We start with a 63-residue helical minibinder that has no reliably predicted way of sitting on its target, Immunity protein 26 from Bacteroidales.

The target sequence: MKEQDNKNLEIKTPKRQQMTSGAILEIPINNEYYTYAQILYKSQCAFFDFKSLSPIKDITILADLPVLFITNIYKEVVTKGVWQKVGKLPIRDEFKNPPMQYIYHDYSGKFECYNPMTGEIFPIEKEQAVGLERAAVWDAHHIVDRIYDYYNGTPCKWLKQHYELFKEES

The starting binder: MTNKEISEKLEEILKEIEENGGEVSEEGKKLFFKVKRYMKKNGGKSDPYNLYLLRKFALYFLR

Predicted structure:
Amino acid sequence: MKEQDNKNLEIKTPKRQQMTSGAILEIPINNEYYTYAQILYKSQCAFFDFKSLSPIKDITILADLPVLFITNIYKEVVTKGVWQKVGKLPIRDEFKNPPMQYIYHDYSGKFECYNPMTGEIFPIEKEQAVGLERAAVWDAHHIVDRIYDYYNGTPCKWLKQHYELFKEES
Amino acid sequence: MTNKEISEKLEEILKEIEENGGEVSEEGKKLFFKVKRYMKKNGGKSDPYNLYLLRKFALYFLR
């Protein structure tokens, strides 16, 4: 009989991680608190409106929380282990068709709609881009800045062009 | 290169590809890889839109 401490076998942080649909990412925010995201499809993640001073032990509390935004992340944030996968939850029905994103071409002033599932791109009017996330790929430090600014009530510098495009219309 | 300069170069190449039915010139390929190497050396300091442009551009070259 070998020493078997099953408690130690249950907790392992993987050295390498894959982009797994439904996986929950734990995100430390500037050594102040933690927040969480769910990998949806491809590089898309939904970021929960939630913060905790310590890592949560039960990820099921995230299942019905509001989502701040859905955007694309740089895959190495997950595959290089910058953020740890801490579990997996079913993807909500409303996110099984992730939202479209807009593209804005500064030189022409033209807008396009981008389908992040298919890669399809087609022209749209500015009014059709209202409420959409801008097509972009966010690295870990971009997301940390965005979430930190959200909870501090300050503008995110990475969204400056988005604010300029849509602030004047409201 | 600044983030604005990167965006301008990548969008110019993307525009060329779209206008030429998915084809990219040798000059466009050279520019793309020059920008890609610069962005890689700078540890992902580019803004999220430039990272998107780089990823979108790779789709034309890797297929």

Every structure here is computed, and every verdict on binding is inferred from those models rather than measured. Each variant is compared with the parent sequence, meaning the best design up to that point.

Is Tyr49→Arg, in the binder's third helix, an upgrade over the starting design? No, it is a predicted downgrade. An aromatic ring gives way to a flexible, positively charged side chain, but neither version docks convincingly, so no contact can explain the difference. Tyr49 stays.

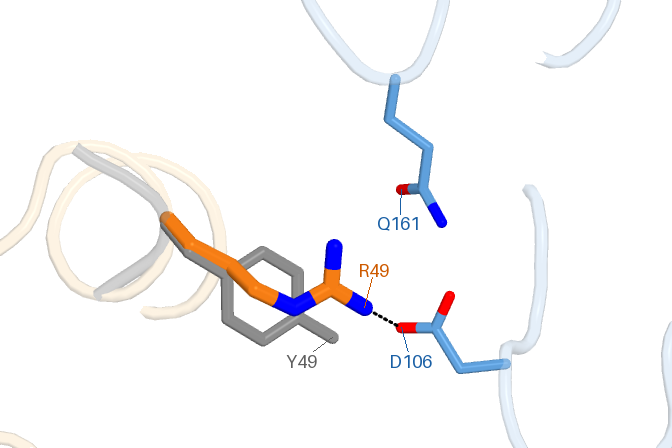
Tyr49→Arg, with the old binder laid onto the new pose, shows the old side chain in gray, the new one in orange, and target Asp106 and Gln161 in blue. In every panel, a dashed line is a polar contact in that particular model; a bond that most other predictions lack is treated as absent in the text.

In what direction, if any, would Pro48→Trp move binding? Downward, the prediction says. Tryptophan offers far more surface near the start of the third helix, but it gives up proline's rigid backbone. The binder's placement remains uncertain, and we keep the proline.

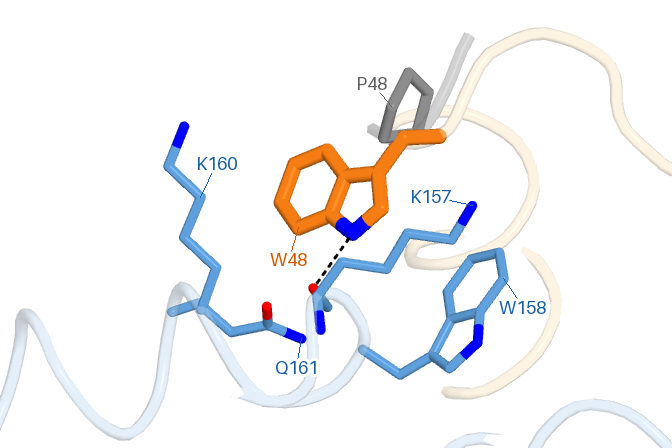
Pro48→Trp is shown near target Lys157, Trp158, Lys160 and Gln161, with the old binder laid onto the new pose.

Would one anticipate a variant with Pro48→Leu and Arg55→Leu to bind less well than the parent sequence? Yes, weaker binding is predicted. Two leucines make the third helix greasier without giving it a definite place on the target. We cannot divide the blame between them, and neither is kept.

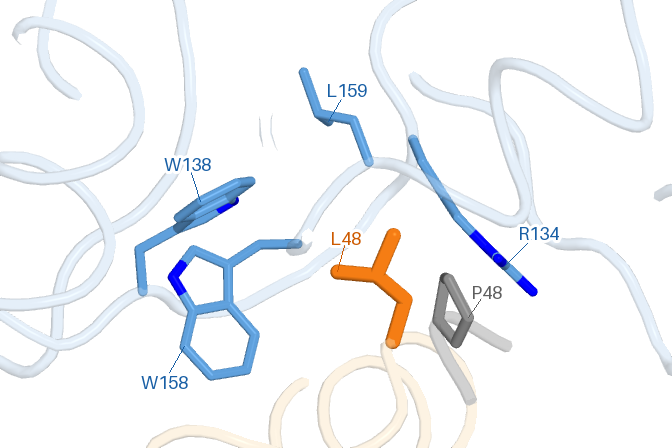
Pro48→Leu is shown near target Arg134, Trp138, Trp158 and Leu159, with the old binder laid onto the new pose.

Does Tyr52→Phe make this binder stickier? Yes, it is predicted to be far stickier. The binder now takes a well-defined position, with Phe52 of its third helix nestled against target Ile103, Tyr114, Ala135 and Ala136. Only a hydroxyl group has been removed. Burying a hydroxyl without a hydrogen-bond partner is costly, which may be why this largely nonpolar pocket prefers the plain ring. Phe52 is carried forward.

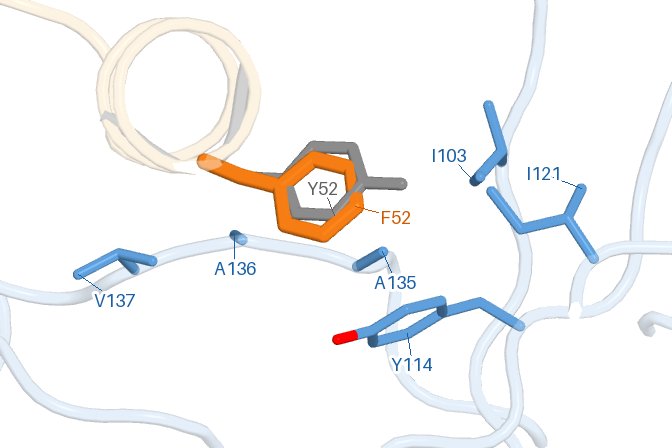
Tyr52→Phe is shown among target Ile103, Tyr114, Ile121, Ala135, Ala136 and Val137.

Is Glu11→Ile together with Phe52→Trp an upgrade over this new parent sequence? No, it is a large computed downgrade. In the binder's first helix, Glu11 hydrogen-bonds to target His105 and rests against both it and Tyr107; isoleucine keeps only the Tyr107 contact. Trp52 reaches the same pocket residues as phenylalanine plus target Val137, while binder Leu51 loses its hold on that valine. The missing hydrogen bond, crowding by the larger ring, or both could be responsible. The parent sequence stands.

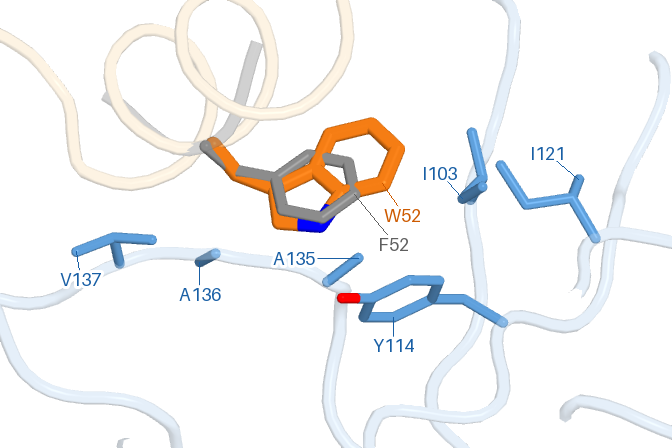
Phe52→Trp is shown among target Ile103, Tyr114, Ile121, Ala135, Ala136 and Val137.

Which way, if at all, would Lys45→Leu with Arg55→Leu move binding? Downward, in the model. Position 45, in the binder's second helix, only grazes target Trp158 with either side chain. Binder Arg55, however, hydrogen-bonds to target Ser43 and lies against Val137, whereas the shorter, nonpolar leucine makes no lasting contact. That makes position 55 the likelier cause, though the pair cannot prove it. Both replacements are dropped.

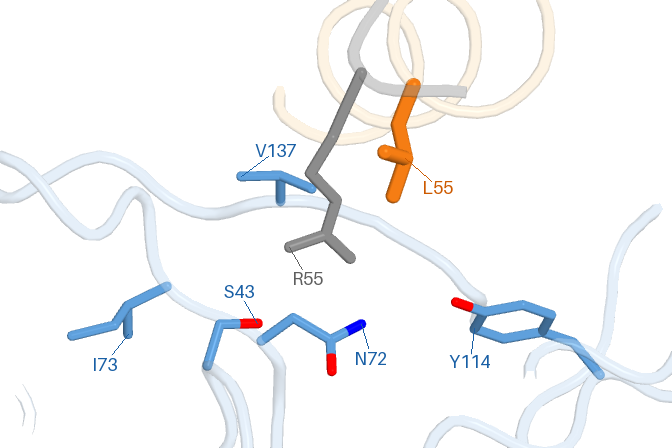
Arg55→Leu is shown with target Ser43, Asn72, Ile73, Tyr114 and Val137.

Should we anticipate weaker binding from Ser46→Val? No, better binding is predicted. This residue lies in the loop before the binder's third helix and hydrogen-bonds to target His142 through its backbone, both before and after. Elsewhere, binder Glu11 loses its packing against target His105, so the contacts do not explain the gain. Perhaps the branched valine restricts the loop to a useful shape. Val46 joins the parent sequence.

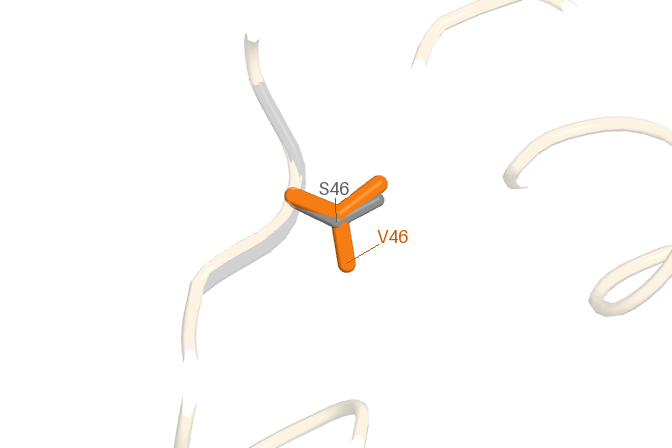
Ser46→Val is shown with no target residue close enough to be drawn.

Do Glu8→Lys and Phe61→Val make the binder stickier? Yes, stickier by prediction. Glu8, in the first helix, puts a negative charge close to the target's negative Asp106. Lysine removes that likely repulsion and leans on target Tyr107, while binder Glu11 shifts its packing from Tyr107 to His105. Position 61, in the third helix, has no persistent target contact either way. Charge relief is a plausible explanation, although the two replacements are not separated here. Both are carried forward.

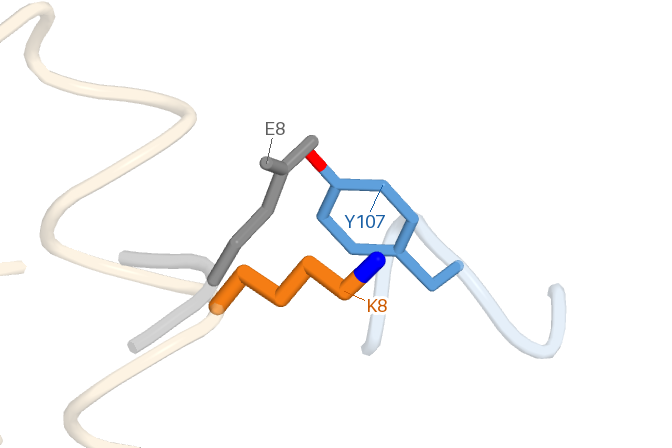
Glu8→Lys is shown beside target Tyr107.

Is the swap of Arg55→Lys and Lys56→Arg an upgrade? No, it is predicted to be a sideways move. Binder Arg55 now hydrogen-bonds to target Ser43 and Tyr114 and lies against Val137, whereas lysine merely brushes Ser43 and Val137. Next door in the third helix, Arg56 turns a glancing contact with target Ile121 into real packing. A loss and a gain may be cancelling out. The parent sequence is unchanged.

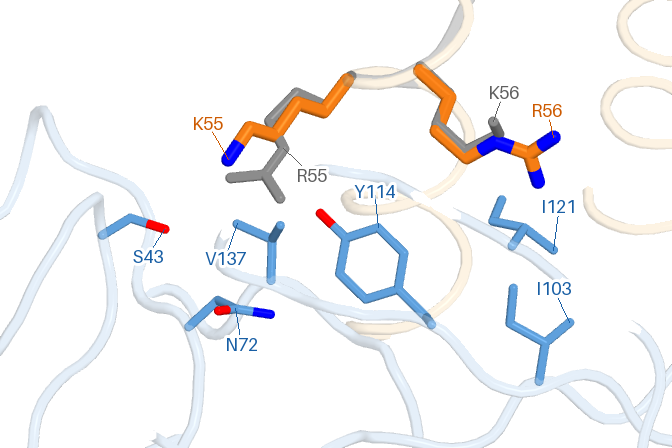
Arg55→Lys and Lys56→Arg are shown with target Ser43, Asn72, Ile103, Tyr114, Ile121 and Val137.

In what direction, if any, would Lys4→Tyr with Glu11→His move binding? Steeply downward, as computed. In the first helix, Lys4 skims target Asp106 and Tyr107, and tyrosine skims only Asp106. His11 rests against target His105 and Tyr107, but hydrogen-bonds to Asp106 in place of His105. Farther off, binder Tyr49 gains a hydrogen bond to the backbone of target Tyr104, while binder Arg55 loses its bond to Tyr114. The new bonds apparently do not make up for the old ones, and neither replacement is kept.

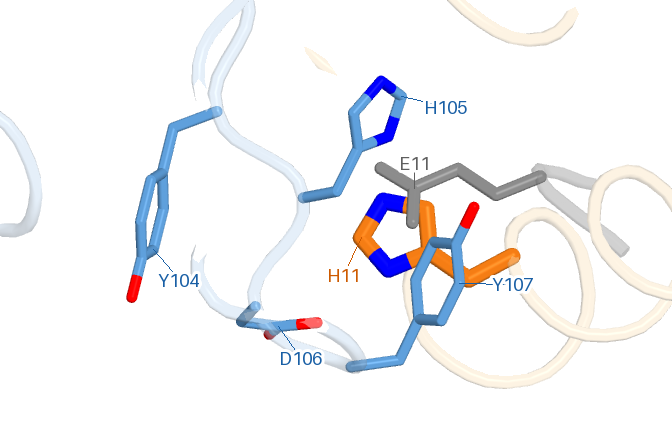
Glu11→His is shown with target Tyr104, His105, Asp106 and Tyr107.

Would one anticipate the Glu11→Met variant to bind less well than the parent sequence? Yes, much weaker binding is predicted. Methionine still lies against target His105 but loses the hydrogen bond to it, and the bond from binder Arg55 to target Tyr114 disappears too. Because this replacement comes alone, it is our clearest evidence about position 11: filling the space seems insufficient without glutamate's hydrogen-bond-accepting carboxylate. Glu11 stays.

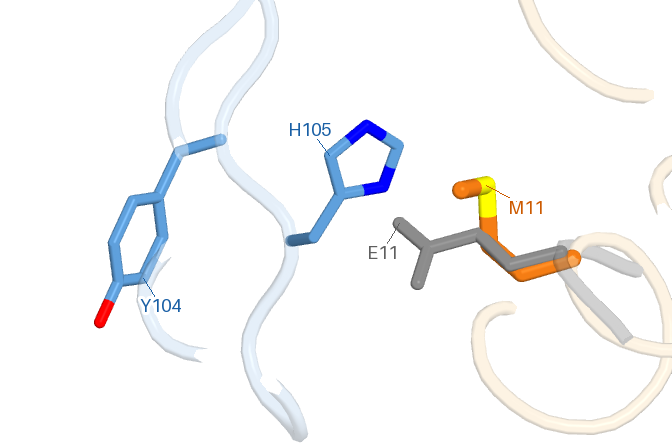
Glu11→Met is shown beside target Tyr104 and His105.

Do Lys8→Glu and Leu51→Phe make the binder stickier? No, the model has it less sticky. Restoring glutamate at position 8 gives up that residue's contact with target Tyr107, and binder Glu11 shifts its packing from His105 to Tyr107. In the third helix, Phe51 keeps leucine's contact with target Val137 and adds His142, while binder Lys56 settles against target Ile121. Added contacts are thus no guarantee of improvement. The result fits a preference for Lys8, though the bulkier Phe51 may also cost something. Neither replacement is adopted.

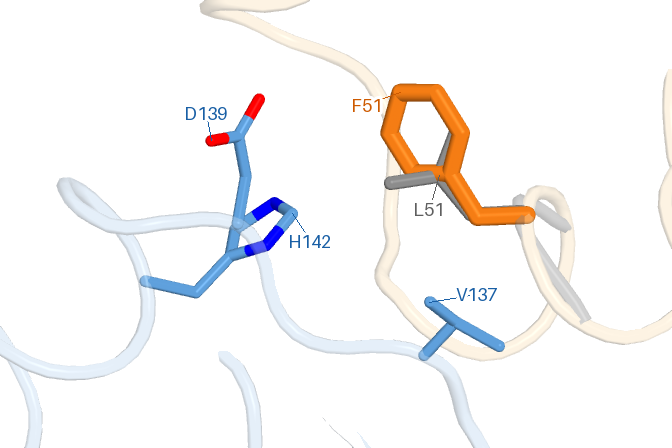
Leu51→Phe is shown with target Val137, Asp139 and His142.

Is Lys45→Trp with Pro48→Tyr an upgrade over the parent sequence? No, it is a severe predicted downgrade. Binder Lys45 only grazes target Trp158, but Pro48 fits against the rings of target Trp138, His142 and Trp158 and makes a backbone-to-backbone hydrogen bond with Val137. With the two large aromatics installed, the binder can no longer be placed reliably. Losing the compact proline is the likelier cause, although Trp45 may contribute. We keep the parent sequence.

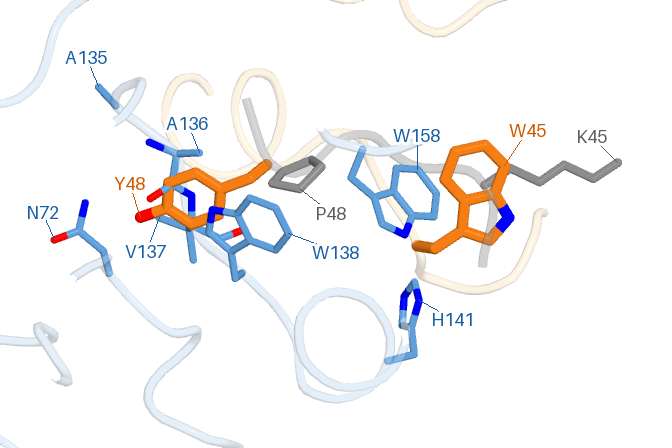
Pro48→Tyr and Lys45→Trp are shown near target Val137, Trp138, His141 and Trp158, with the variant laid onto the earlier design's pose.

Where, if anywhere, would Lys4→Arg with Glu11→Arg take binding? Downward, according to the prediction. The binder adopts a different pose, in which neither arginine holds on to the target. Gone are the light contacts of position 4 with target Asp106 and Tyr107, and the hydrogen bond and packing of position 11 with His105. Reversing the charge at position 11 is the more drastic change and the stronger suspect. Both replacements are set aside.

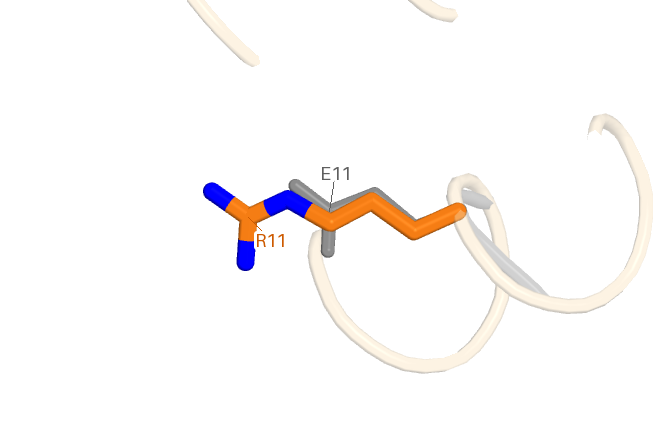
Glu11→Arg is shown with the old binder laid onto the new pose and no target residue near enough to be drawn.

Should we anticipate weaker binding from Lys9→Leu with Lys56→Arg? No, the variant is expected to bind better. Binder Arg56 again lies against target Ile121, which lysine scarcely reaches. Position 9 has no regular contact with the target before or after, so any benefit from leucine would probably be indirect, perhaps through a steadier first helix. The credit belongs to the pair, and both enter the parent sequence.

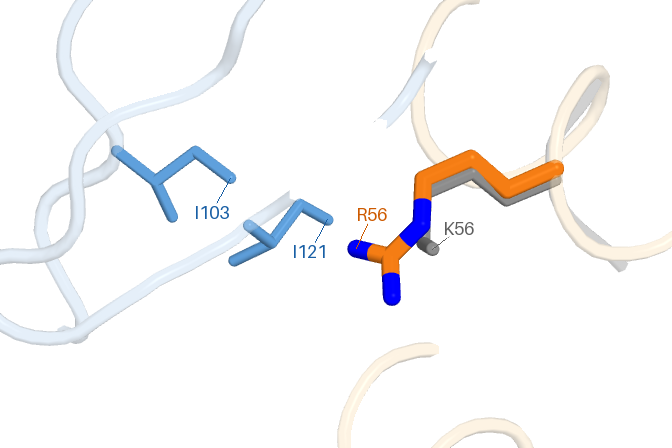
Lys56→Arg is shown beside target Ile103 and Ile121.

Do Glu5→Ala and Val46→Leu make the binder stickier? No, it is computed to be far less sticky. Alanine gives up a faint contact between the first helix and target Tyr107, while Leu46 retains the backbone hydrogen bond to target His142. Around the loop, however, binder Gly43 loses its backbone bond to target His141, and binder Asp47 loses its salt bridge with target Arg134. New packing, of Asp47 on target Trp158 and of Glu11 on target Tyr107, does not appear to compensate. Leucine may be reshaping the loop, though its effect is not isolated. Neither replacement is kept.

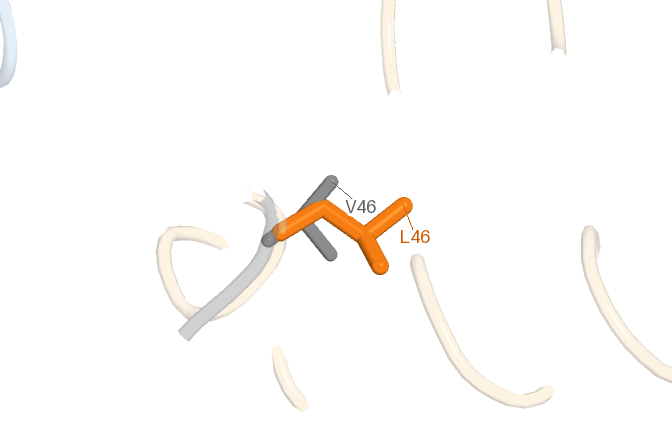
Val46→Leu is shown with no target residue within drawing distance.

Is Arg56→Met an upgrade over the parent sequence? No, it is a predicted downgrade. Although methionine is hydrophobic, it only skims target Ile121. Other contacts also lapse: binder Lys8 with target Tyr107, binder Asp47 with target Arg134, and the hydrogen bond from binder Arg55 to target Tyr114. Arginine's long reach and flat end may help seat the binder as a whole, and it stays.

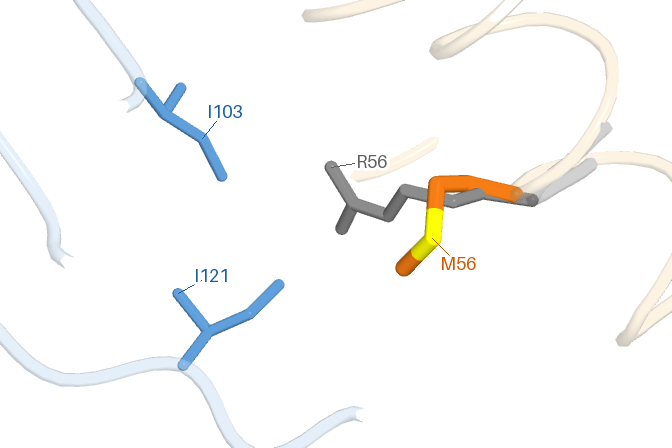
Arg56→Met is shown beside target Ile103 and Ile121.

The best design of the series carries Glu8→Lys, Lys9→Leu, Ser46→Val, Tyr52→Phe, Lys56→Arg and Phe61→Val. It is predicted to bind far better than the start, through a confidently modelled interface.

Its sequence: MTNKEISKLLEEILKEIEENGGEVSEEGKKLFFKVKRYMKKNGGKVDPYNLFLLRRFALYVLR

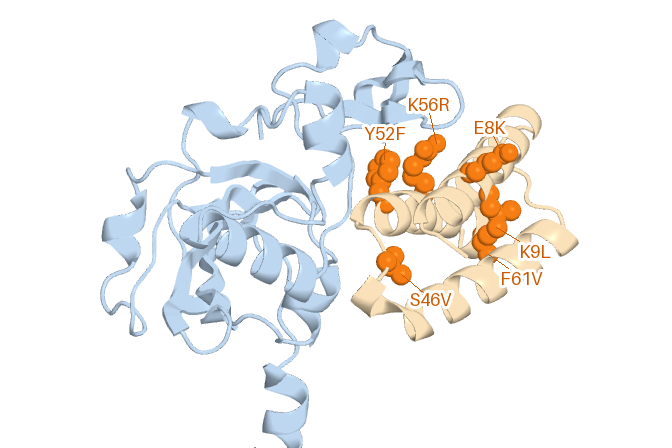
The whole final complex shows the target in pale blue, the binder in pale orange, and the side chains that differ from the start as orange spheres.

So what does this target want from a binder? The predictions favor an interface built on the third helix, with a plain phenyl ring at position 52 against target Ile103, Tyr114, Ala135 and Ala136. Around it, they favor a compact Pro48 among target Trp138, His142 and Trp158, an Arg55 that hydrogen-bonds to target Ser43 and Tyr114, and an Arg56 that reaches target Ile121. Binder Tyr49 adds packing against target Ile103 and Arg134, as Leu51 does against Val137.

In the preceding loop, the predictions favor valine at position 46, with the backbones of binder Gly43 and Val46 bonded to target His141 and His142, and binder Asp47 paired with target Arg134. On the first helix, they favor Glu11 as a partner for target His105, alongside Lys4 in a salt bridge with target Asp106 and Lys8 against target Tyr107.

Single replacements argue against tyrosine at binder position 52, serine at 46, and methionine at 11 or 56. Paired replacements warn, less conclusively, against tryptophan at 52, tyrosine at 48, leucine at 46 or 55, and a negative charge at 8. Overall, the predictions favor a close fit and well-placed polar partners over added bulk.